Mutating an antibody against bacterial UDP-glucose 6-dehydrogenase

The target is UDP-glucose 6-dehydrogenase, possibly a single domain of it: MVDKLLDLCGGSFNGKTVAVLGVTFKPNTDDMRDAPALTIVPALVGGGARVRTVDPQGRREGEALLPGVSWMDDPYEAAEGADLLVVLTEWNEFRALDLSALSERMSVPRMADLRNVYAPEDARRAGFEAYDSIGRVGYGSET

The starting binder is an antibody Fv with heavy and light variable domains: VH: EVQLQQSGPELVKPGASVKVSCKASGYTSTSAFVYWVKQNHGESLEWIAYINQVDDFTFYNQKFQGKATVTLDKSSSTAFMHLNSLTSEDSAVYYCARGTFSEIFWGQGTLVTVSA VL: QAVVTQESALTTSPGETVTLTCRSSTGPVTTAHFVNWVQEKPDHLFSGLIGVTNKRAPGVPARFSGSLTGDKAVLTITGAQTEDEAIYFCALRFKRQWVFGGGTKLTVL

Here is the predicted structure of the unmutated complex.
């Protein structure tokens, strides 16, 4: 998973701004045990990224487990000026997001959809120039 | 109730600099952004810049790059905008605004007058 | 770059429904423009009314509503009151820039 994020960022997280949507293991919980965020977020922070995290219920638990991040409430605010959008928990709130509005906020609209919340063609139509996911063919990853 | 209190009017000579302050009081939601806006004489508004108060990320309208610098003092809940190398074209009322994309609160404005 | 256009002035009467429009030179106004409506009352008193196309700010009267109609953003005041006499600006987001319209001066007679 981290390698996919590196590829989308051109091989380095240093100096990148990354918006992370979801930190819990599953939607409708604050449980972070075995959540992908426990591996991915420290890798982003340790790689020199400015990391913004958004989770409907996971902030209280996540503040202790994910040091070095900035917690935000609004996905559109988190995406503002970001170089990568990462989706780690398939919250229903994220399914309803306006992808064009997200991409319009970003410095470089690239998405790592690690819970397969969105269709690649929907991301492309919304203006994401690169998209990768799990077990599906992405696009734009050479950049 | 959120209130944004800006510093008082400035009368300065061409070439000078000014620093406008914007202090938030009351509940200031978890919203990330402080915006700066210029109102030219006769009512037109121009966005200048924003600063994300959560992580200090800044972004400028290209027209104001090099002219304006925005900063934050989180300990006093005060945002600042520094305008350098002032000319008569910089004479305007300057506003701070704070909030989310769905709810924005405005300061009372700071009149800056640049005259010989 | 983008130009945002509003009516320069409108006149209405107490109790009437009035509609203010906001157009973009780049094409249809969509939800991705994050339309904001802002009211300016005398002595530079600015108040946010509507954000994200149609979300009223807390404390804003229900007579104010925002929508997208055709290619435009619209602010509707249903049952205008004399205190609604003000200048109304829309602001649209283009990529990472905010662009204001020229403002509509609403007179309530």
């Amino acid at each position: 998973m981290v390698d996919k994020l590196l590829d989308l960022c051109g091989g380095s997280f240093n100096g990148k701004t990354v918006a992370v949507l979801g930190v819990t293991f599953k939607p409708n919980t604050d449980d972070m045990r075995d959540a992908p965020a426990l591996t991915i977020v420290p890798a982003l922070v340790g790689g020199g990224a400015r990391v913004r995290t958004v989770d409907p219920q996971g902030r209280r638990e996540g503040e202790a487990l994910l040091p070095g991040v900035s917690w935000m409430d609004d996905p559109y605010e988190a995406a503002e000026g970001a170089d990568l959008l990462v989706v780690l928990t398939e919250w229903n709130e994220f399914r309803a997001l306006d992808l064009s509005a997200l991409s319009e906020r970003m410095s470089v609209p690239r998405m790592a959809d690690l819970r397969n919340v969105y269709a690649p063609e929907d991301a492309r139509r919304a203006g994401f120039e690169a998209y990768d996911s799990i077990g599906r063919v992405g696009y734009g990853s050479e950049t | 109730e959120v209130q944004l209190q800006q510093s008082g009017p400035e009368l300065v000579k061409p070439g000078a600099s000014v620093k406008v302050s914007c202090k938030a009081s009351g509940y200031t939601s978890t919203s990330a952004f402080v915006y700066w806006v210029k109102q030219n004489h006769g009512e037109s508004l121009e966005w200048i810049a924003y600063i994300n108060q959560v992580d200090d990320f800044t972004f400028y309208n290209q027209k104001f790059q090099g002219k304006a610098t925005v900063t934050l003092d989180k300990s006093s809940s005060t945002a600042f905008m520094h305008l350098n190398s002032l000319t008569s074209e910089d004479s305007a009322v300057y506003y701070c605004a704070r909030g989310t994309f769905s709810e924005i609160f405005w300061g009372q404005g700071t009149l800056v007058t640049v005259s010989a | 770059q983008a130009v945002v256009t509003q009516e320069s002035a409108l006149t209405t009467s107490p109790g009437e429904t009035v509609t203010l429009t906001c157009r973009s030179s780049t094409g249809p106004v969509t939800t991705a423009h994050f339309v904001n409506w802002v009211q300016e009352k005398p002595d530079h008193l600015f108040s946010g009314l509507i954000g994200v196309t149609n979300k009223r700010a807390p404390g804003v009267p229900a007579r104010f509503s925002g929508s997208l109609t055709g290619d435009k953003a619209v602010l509707t005041i249903t049952g205008a009151q004399t205190e609604d006499e003000a200048i109304y600006f829309c602001a649209l987001r283009f990529k990472r820039q905010w662009v204001f319209g020229g403002g509509t001066k609403l007179t309530v007679l």

The site on the target is rich in charge. It includes helix residues Y76, E77, A101, E104 and R105, strand residues R50 and R52, and loop residues S70, M72, D73, E80, G81, D98 and S107. Numbering runs sequentially along each chain rather than following an antibody scheme. Residues labelled heavy or light belong to the binder.

All structures here, and every gain, loss or tie, are computed rather than measured. Each mutant is compared with the parent sequence, meaning the best design up to that point.

Heavy F57H, in CDR-H2, is predicted to bind worse. The phenylalanine packs against target R50 and G81, while histidine reaches only R50. The smaller, more polar ring probably covers this patch less well.

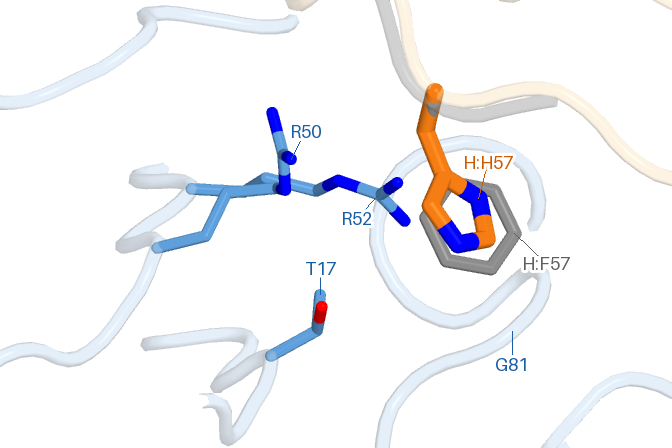
Heavy F57H beside target R50, R52 and G81, with the old side chain gray, the new one orange and target residues blue. Only one of the repeated predictions is pictured each time, with dashes for its possible hydrogen bonds; the text goes by what most predictions agree on, which may be fewer bonds.

With heavy T100I, in CDR-H3, computed binding goes down sharply. The threonine only grazes target E77, yet the mutant yields no reliable model of the complex. So faint a contact does not explain the loss; threonine may instead help shape the loop.

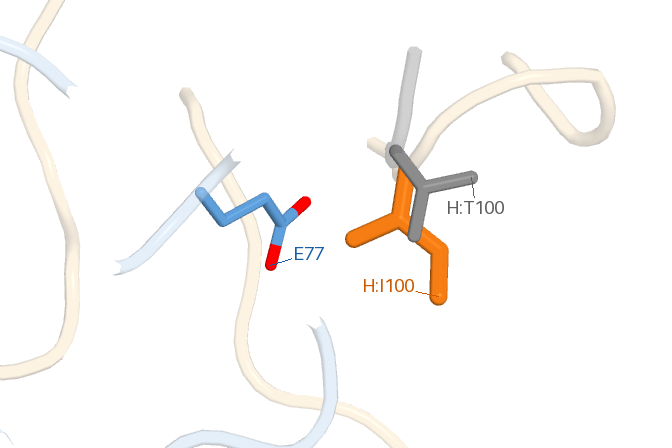
Heavy T100I, overlaid on the parent's pose, near target E77.

Heavy D55N, in CDR-H2, is far inferior by the score. The aspartate forms salt bridges with target R50 and R52, and also packs and makes a backbone hydrogen bond with R50. The mutant cannot be placed on the target with confidence. Asparagine keeps nearly the same shape without the charge, which suggests that the charge anchors this loop.

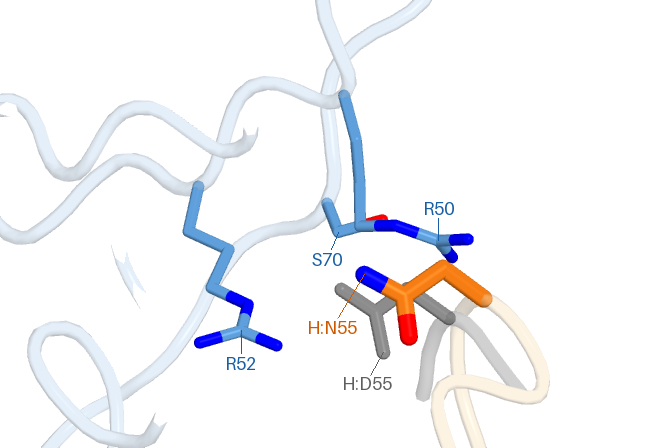
Heavy D55N, overlaid on the parent's pose, near target R50, R52 and S70.

The mutant heavy F101Y, in CDR-H3, is predicted to bind better. Phenylalanine packs against target Y76, E77 and R105. Tyrosine keeps the first two and adds hydrogen bonds to target E80 and the backbone of Y76. Its hydroxyl seems to suit these polar surroundings, outweighing the lost R105 packing and a lost hydrogen bond between heavy T30 and target D73. This mutant becomes the parent sequence.

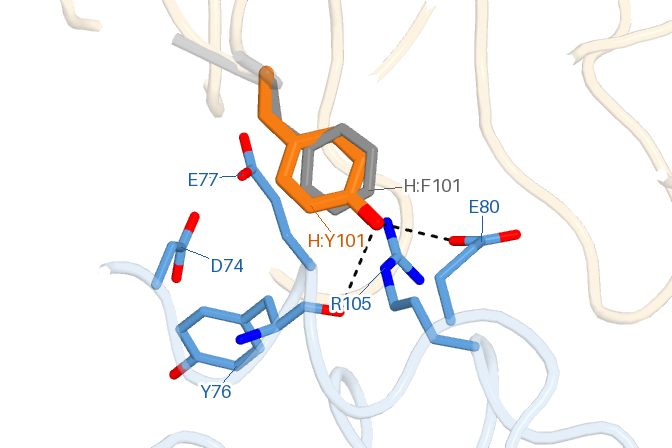
Heavy F101Y among target Y76, E77, E80 and R105.

Light F34W, in CDR-L1, leaves computed binding about level. Both rings lie against target Y76, A101 and R105, while heavy Y101 trades packing on target E77 for D74. The larger ring apparently fits but adds nothing, and phenylalanine stays.

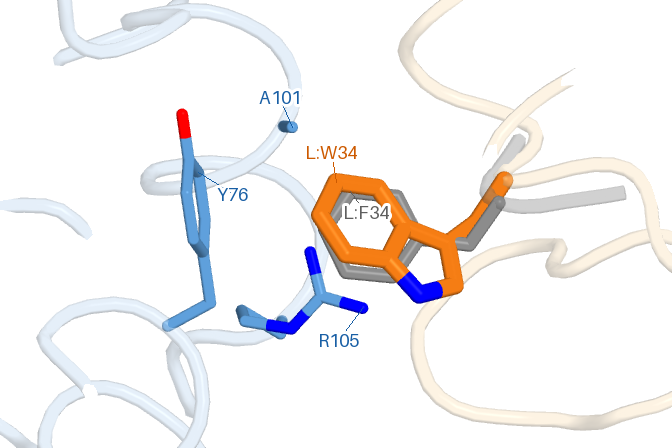
Light F34W with target Y76, A101 and R105.

Light F94Y, in CDR-L3, roughly ties by the score. Neither residue holds a steady contact with the target, so the added hydroxyl has no evident partner there. The parent sequence is unchanged.

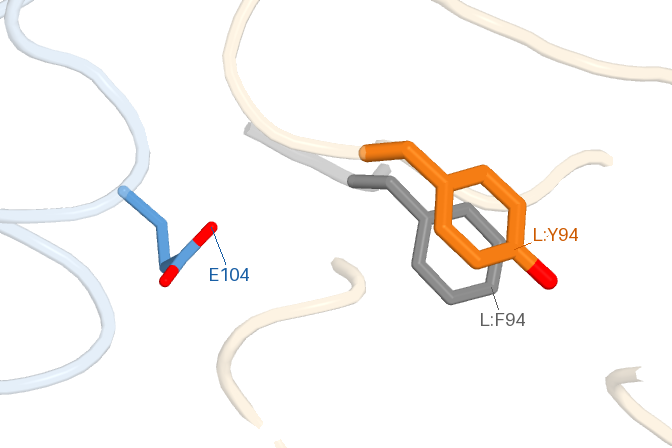
Light F94Y near target E104.

Computed binding goes up with heavy F57Y, in CDR-H2. Tyrosine packs against target R50 and G81 just as phenylalanine does, so the contacts do not explain the gain. Together with the histidine mutant, this suggests a preference for a six-membered aromatic ring that spans both residues. The mutation is carried forward.

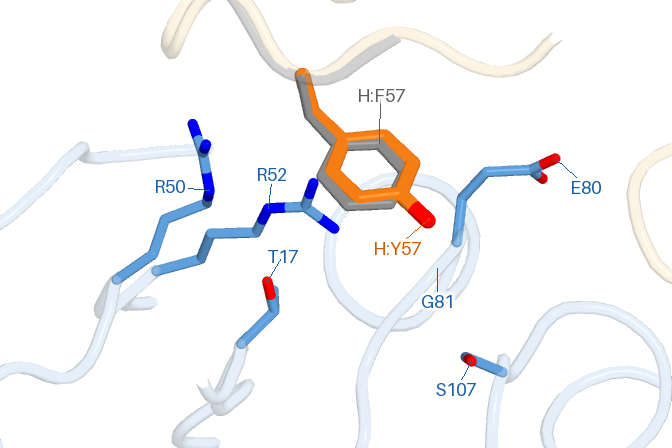
Heavy F57Y with target R50, R52, E80 and G81.

Light F34L, in CDR-L1, is predicted to bind worse. Leucine retains target R105 but loses Y76 and A101. Nearby, heavy Y101 loses its hydrogen bond to target Y76, and light A32 loses contact with target A101 and R105. Heavy Y101 gains packing on target R105 and light R96 a hydrogen bond to target S107, evidently too little to compensate. Since tryptophan is tolerated, a broad aromatic face seems to be what matters.

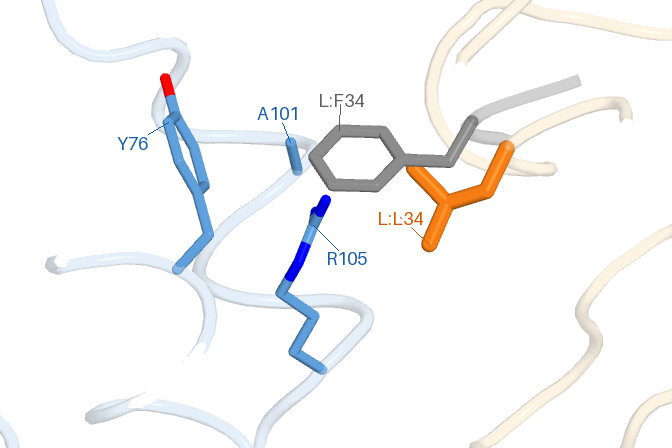
Light F34L with target Y76, A101 and R105.

Heavy A32G, in CDR-H1, is superior by the score. Alanine packs against target E77, whereas glycine hydrogen-bonds to it through the backbone. Removing the methyl group may let the main chain approach the glutamate. The gain comes despite lost packing of heavy V54 on target S70 and heavy D55 on target R50, and glycine joins the parent sequence.

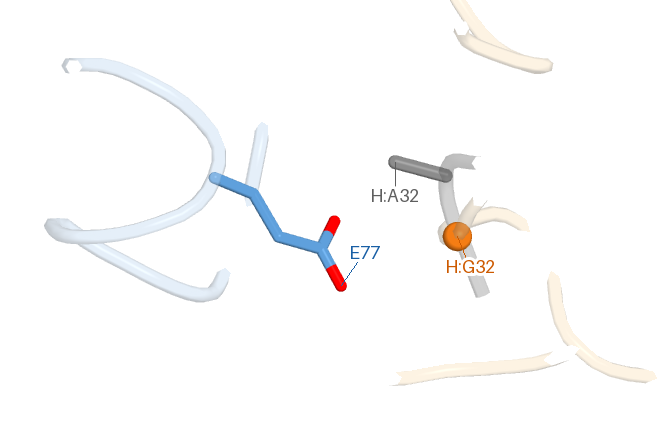
Heavy A32G beside target E77.

Light R96K, in CDR-L3, is predicted to bind about equally well. Arginine packs against target S107, while lysine finds no lasting partner. Meanwhile light K95 gains a hydrogen bond to the backbone of target M106, and heavy D55 regains packing on target R50. These shifts may cancel out, and arginine stays.

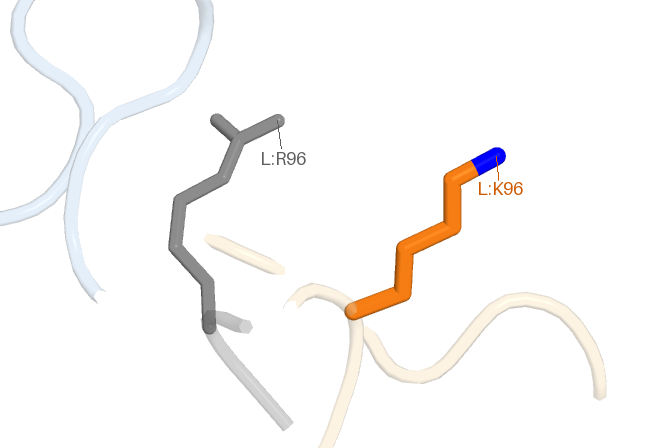
Light R96K, with the earlier binder overlaid on the mutant's pose and no target residue near enough to draw.

For light R93S, in CDR-L3, computed binding goes up. The arginine forms a salt bridge with target E80, but also presses against the positively charged target R105. Serine gives up the bridge and hydrogen-bonds to R105 instead. Light R96 gains packing on target E80 and G81, and heavy D55 on target R50. Relief of charge repulsion plausibly contributes, a reminder to judge a salt bridge together with its neighbours. This mutant is the new parent sequence.

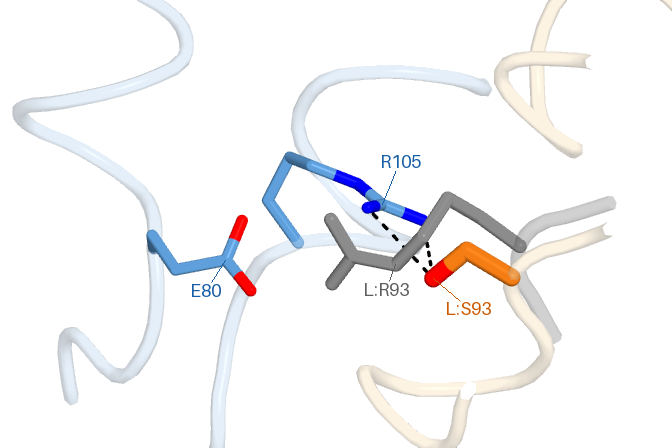
Light R93S with target E80 and R105.

Heavy S31N, in CDR-H1, makes little difference by the score. Serine just brushes target E77. Asparagine packs against target M72 and D73 and hydrogen-bonds to both the side chain and backbone of D73, while light K95 gains packing on target E104. The new bonds may merely replace bonds to water, and the mutation is not kept.

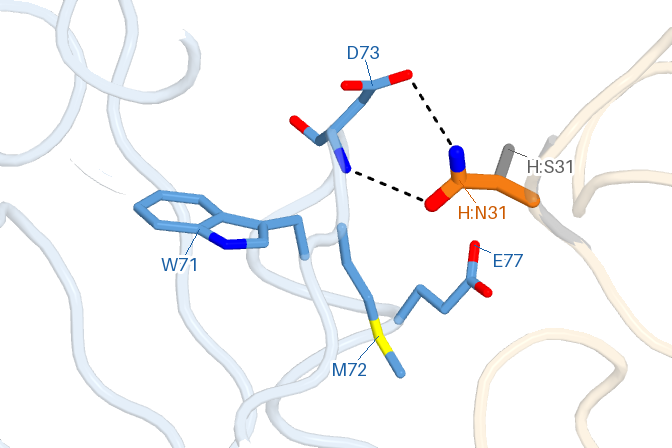
Heavy S31N near target M72, D73 and E77.

Heavy D55E, in CDR-H2, is predicted to bind worse. Glutamate preserves the salt bridges with target R50 and R52 and packs more widely, reaching S70 and M72. However, the backbone hydrogen bond to R50 disappears, as does the one between light A32 and target R105. Read alongside the asparagine mutant, this suggests that the position needs both a negative charge and the short reach of aspartate.

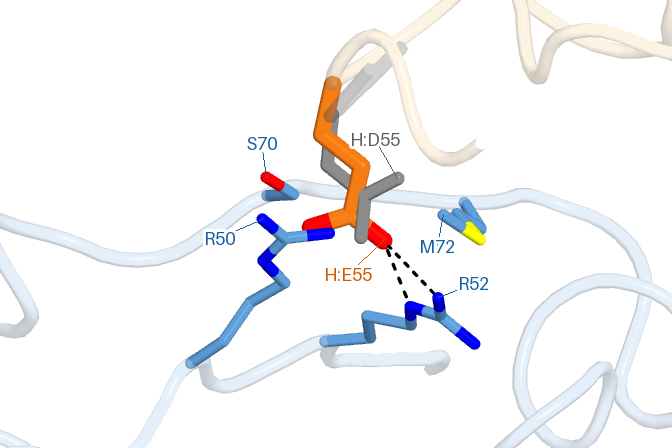
Heavy D55E with target R50, R52, S70 and M72.

The mutation heavy T100Y, in CDR-H3, is inferior by the score. Where threonine skims target E77, tyrosine packs against target D74, and light K95 gains packing on target E104. But heavy Y101 loses target E77, and light A32 loses its backbone hydrogen bond to target R105. Isoleucine and tyrosine are both bulkier and less polar than threonine, so either may disturb the loop that presents heavy Y101.

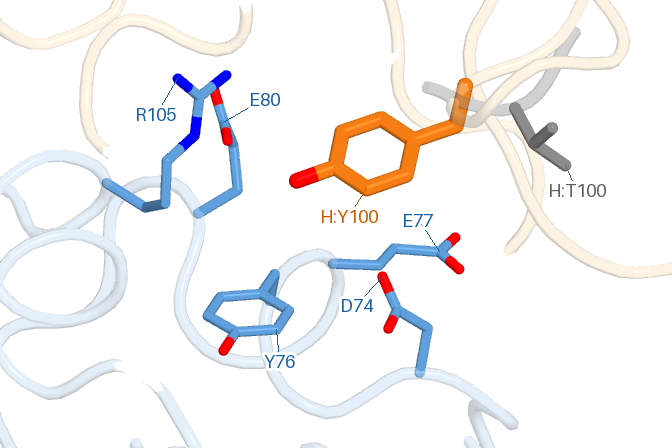
Heavy T100Y near target D74, Y76 and E77.

Computed binding holds roughly steady with light A32S, in CDR-L1. Alanine packs against target S100, A101 and E104 and makes a backbone hydrogen bond with R105. Serine keeps only the E104 packing and hydrogen-bonds to the backbone of A101. The trade appears even, so alanine remains.

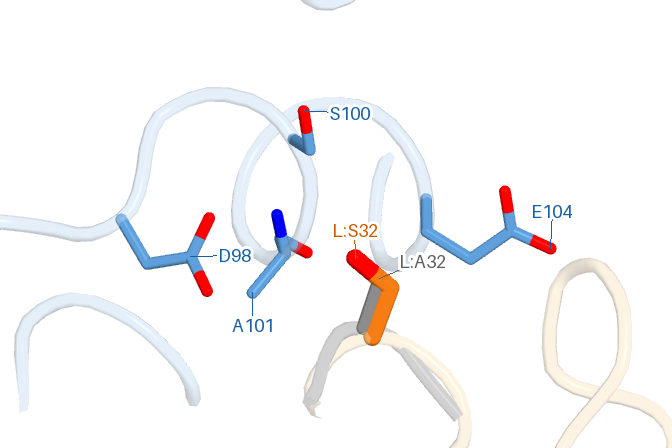
Light A32S with target S100, A101 and E104.

With heavy V54W, in CDR-H2, computed binding goes down. Valine packs against target S70 and M72. Tryptophan packs against M72 and E77 and makes a backbone hydrogen bond with S70. Heavy Y101 gains packing on target R105, but light A32 loses its hydrogen bond to that residue. The bulky ring may shift the antibody enough to weaken the light chain's fit.

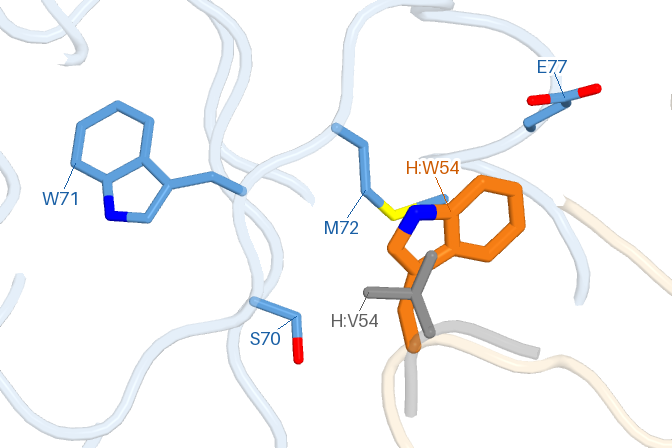
Heavy V54W with target S70, M72 and E77.

Heavy Y50W, in CDR-H2, is predicted to bind much like the parent sequence. Tyrosine packs against target E80 and hydrogen-bonds to it, while tryptophan only packs. Heavy D55 gains packing on target M72 and heavy Y101 on target R105, while light R96 loses target E80 and R105. The hydrogen bond therefore looks dispensable when another aromatic ring fills the space. Tyrosine stays.

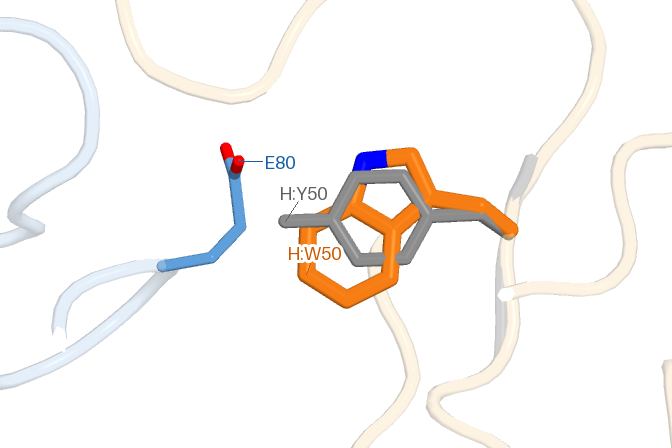
Heavy Y50W beside target E80.

The best design overall carries heavy A32G, F57Y and F101Y together with light R93S. It is predicted to bind far better than the starting antibody, and its interface is modelled with confidence.

Its sequence is: VH: EVQLQQSGPELVKPGASVKVSCKASGYTSTSGFVYWVKQNHGESLEWIAYINQVDDYTFYNQKFQGKATVTLDKSSSTAFMHLNSLTSEDSAVYYCARGTYSEIFWGQGTLVTVSA VL: QAVVTQESALTTSPGETVTLTCRSSTGPVTTAHFVNWVQEKPDHLFSGLIGVTNKRAPGVPARFSGSLTGDKAVLTITGAQTEDEAIYFCALSFKRQWVFGGGTKLTVL

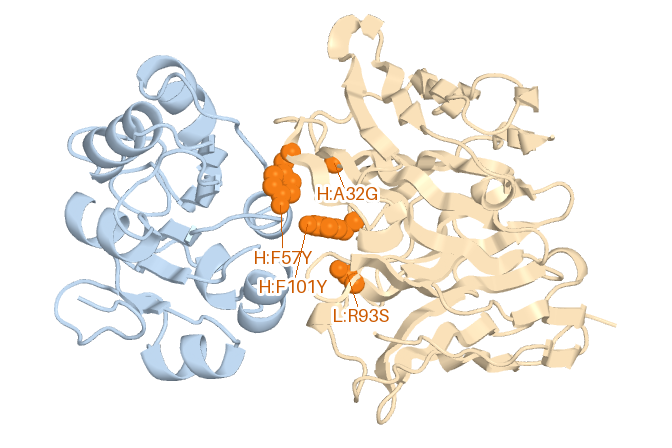
The whole final complex, with the target pale blue, the binder pale orange and the side chains that differ from the start as orange spheres.

On the heavy chain, the predictions favor aspartate at position 55 to meet target R50 and R52, with tyrosine at 57 lying across target R50 and G81. Around target Y76, E77 and E80, they favor tyrosine at heavy 101, glycine at heavy 32 for a backbone hydrogen bond, and tyrosine or tryptophan at heavy 50. On the light chain, they favor phenylalanine or tryptophan at 34 against target Y76, A101 and R105, a small neutral serine at 93 beside target R105, and alanine or serine at 32.

The predictions argue against neutralizing or lengthening heavy D55, enlarging heavy T100 or V54, putting histidine at heavy 57 or leucine at light 34, and keeping a positive charge at light 93. Extra contacts alone do not bring better computed binding. This target appears to reward well-matched charges, aromatic cover and hydrogen bonds that leave the rest of the interface largely in place.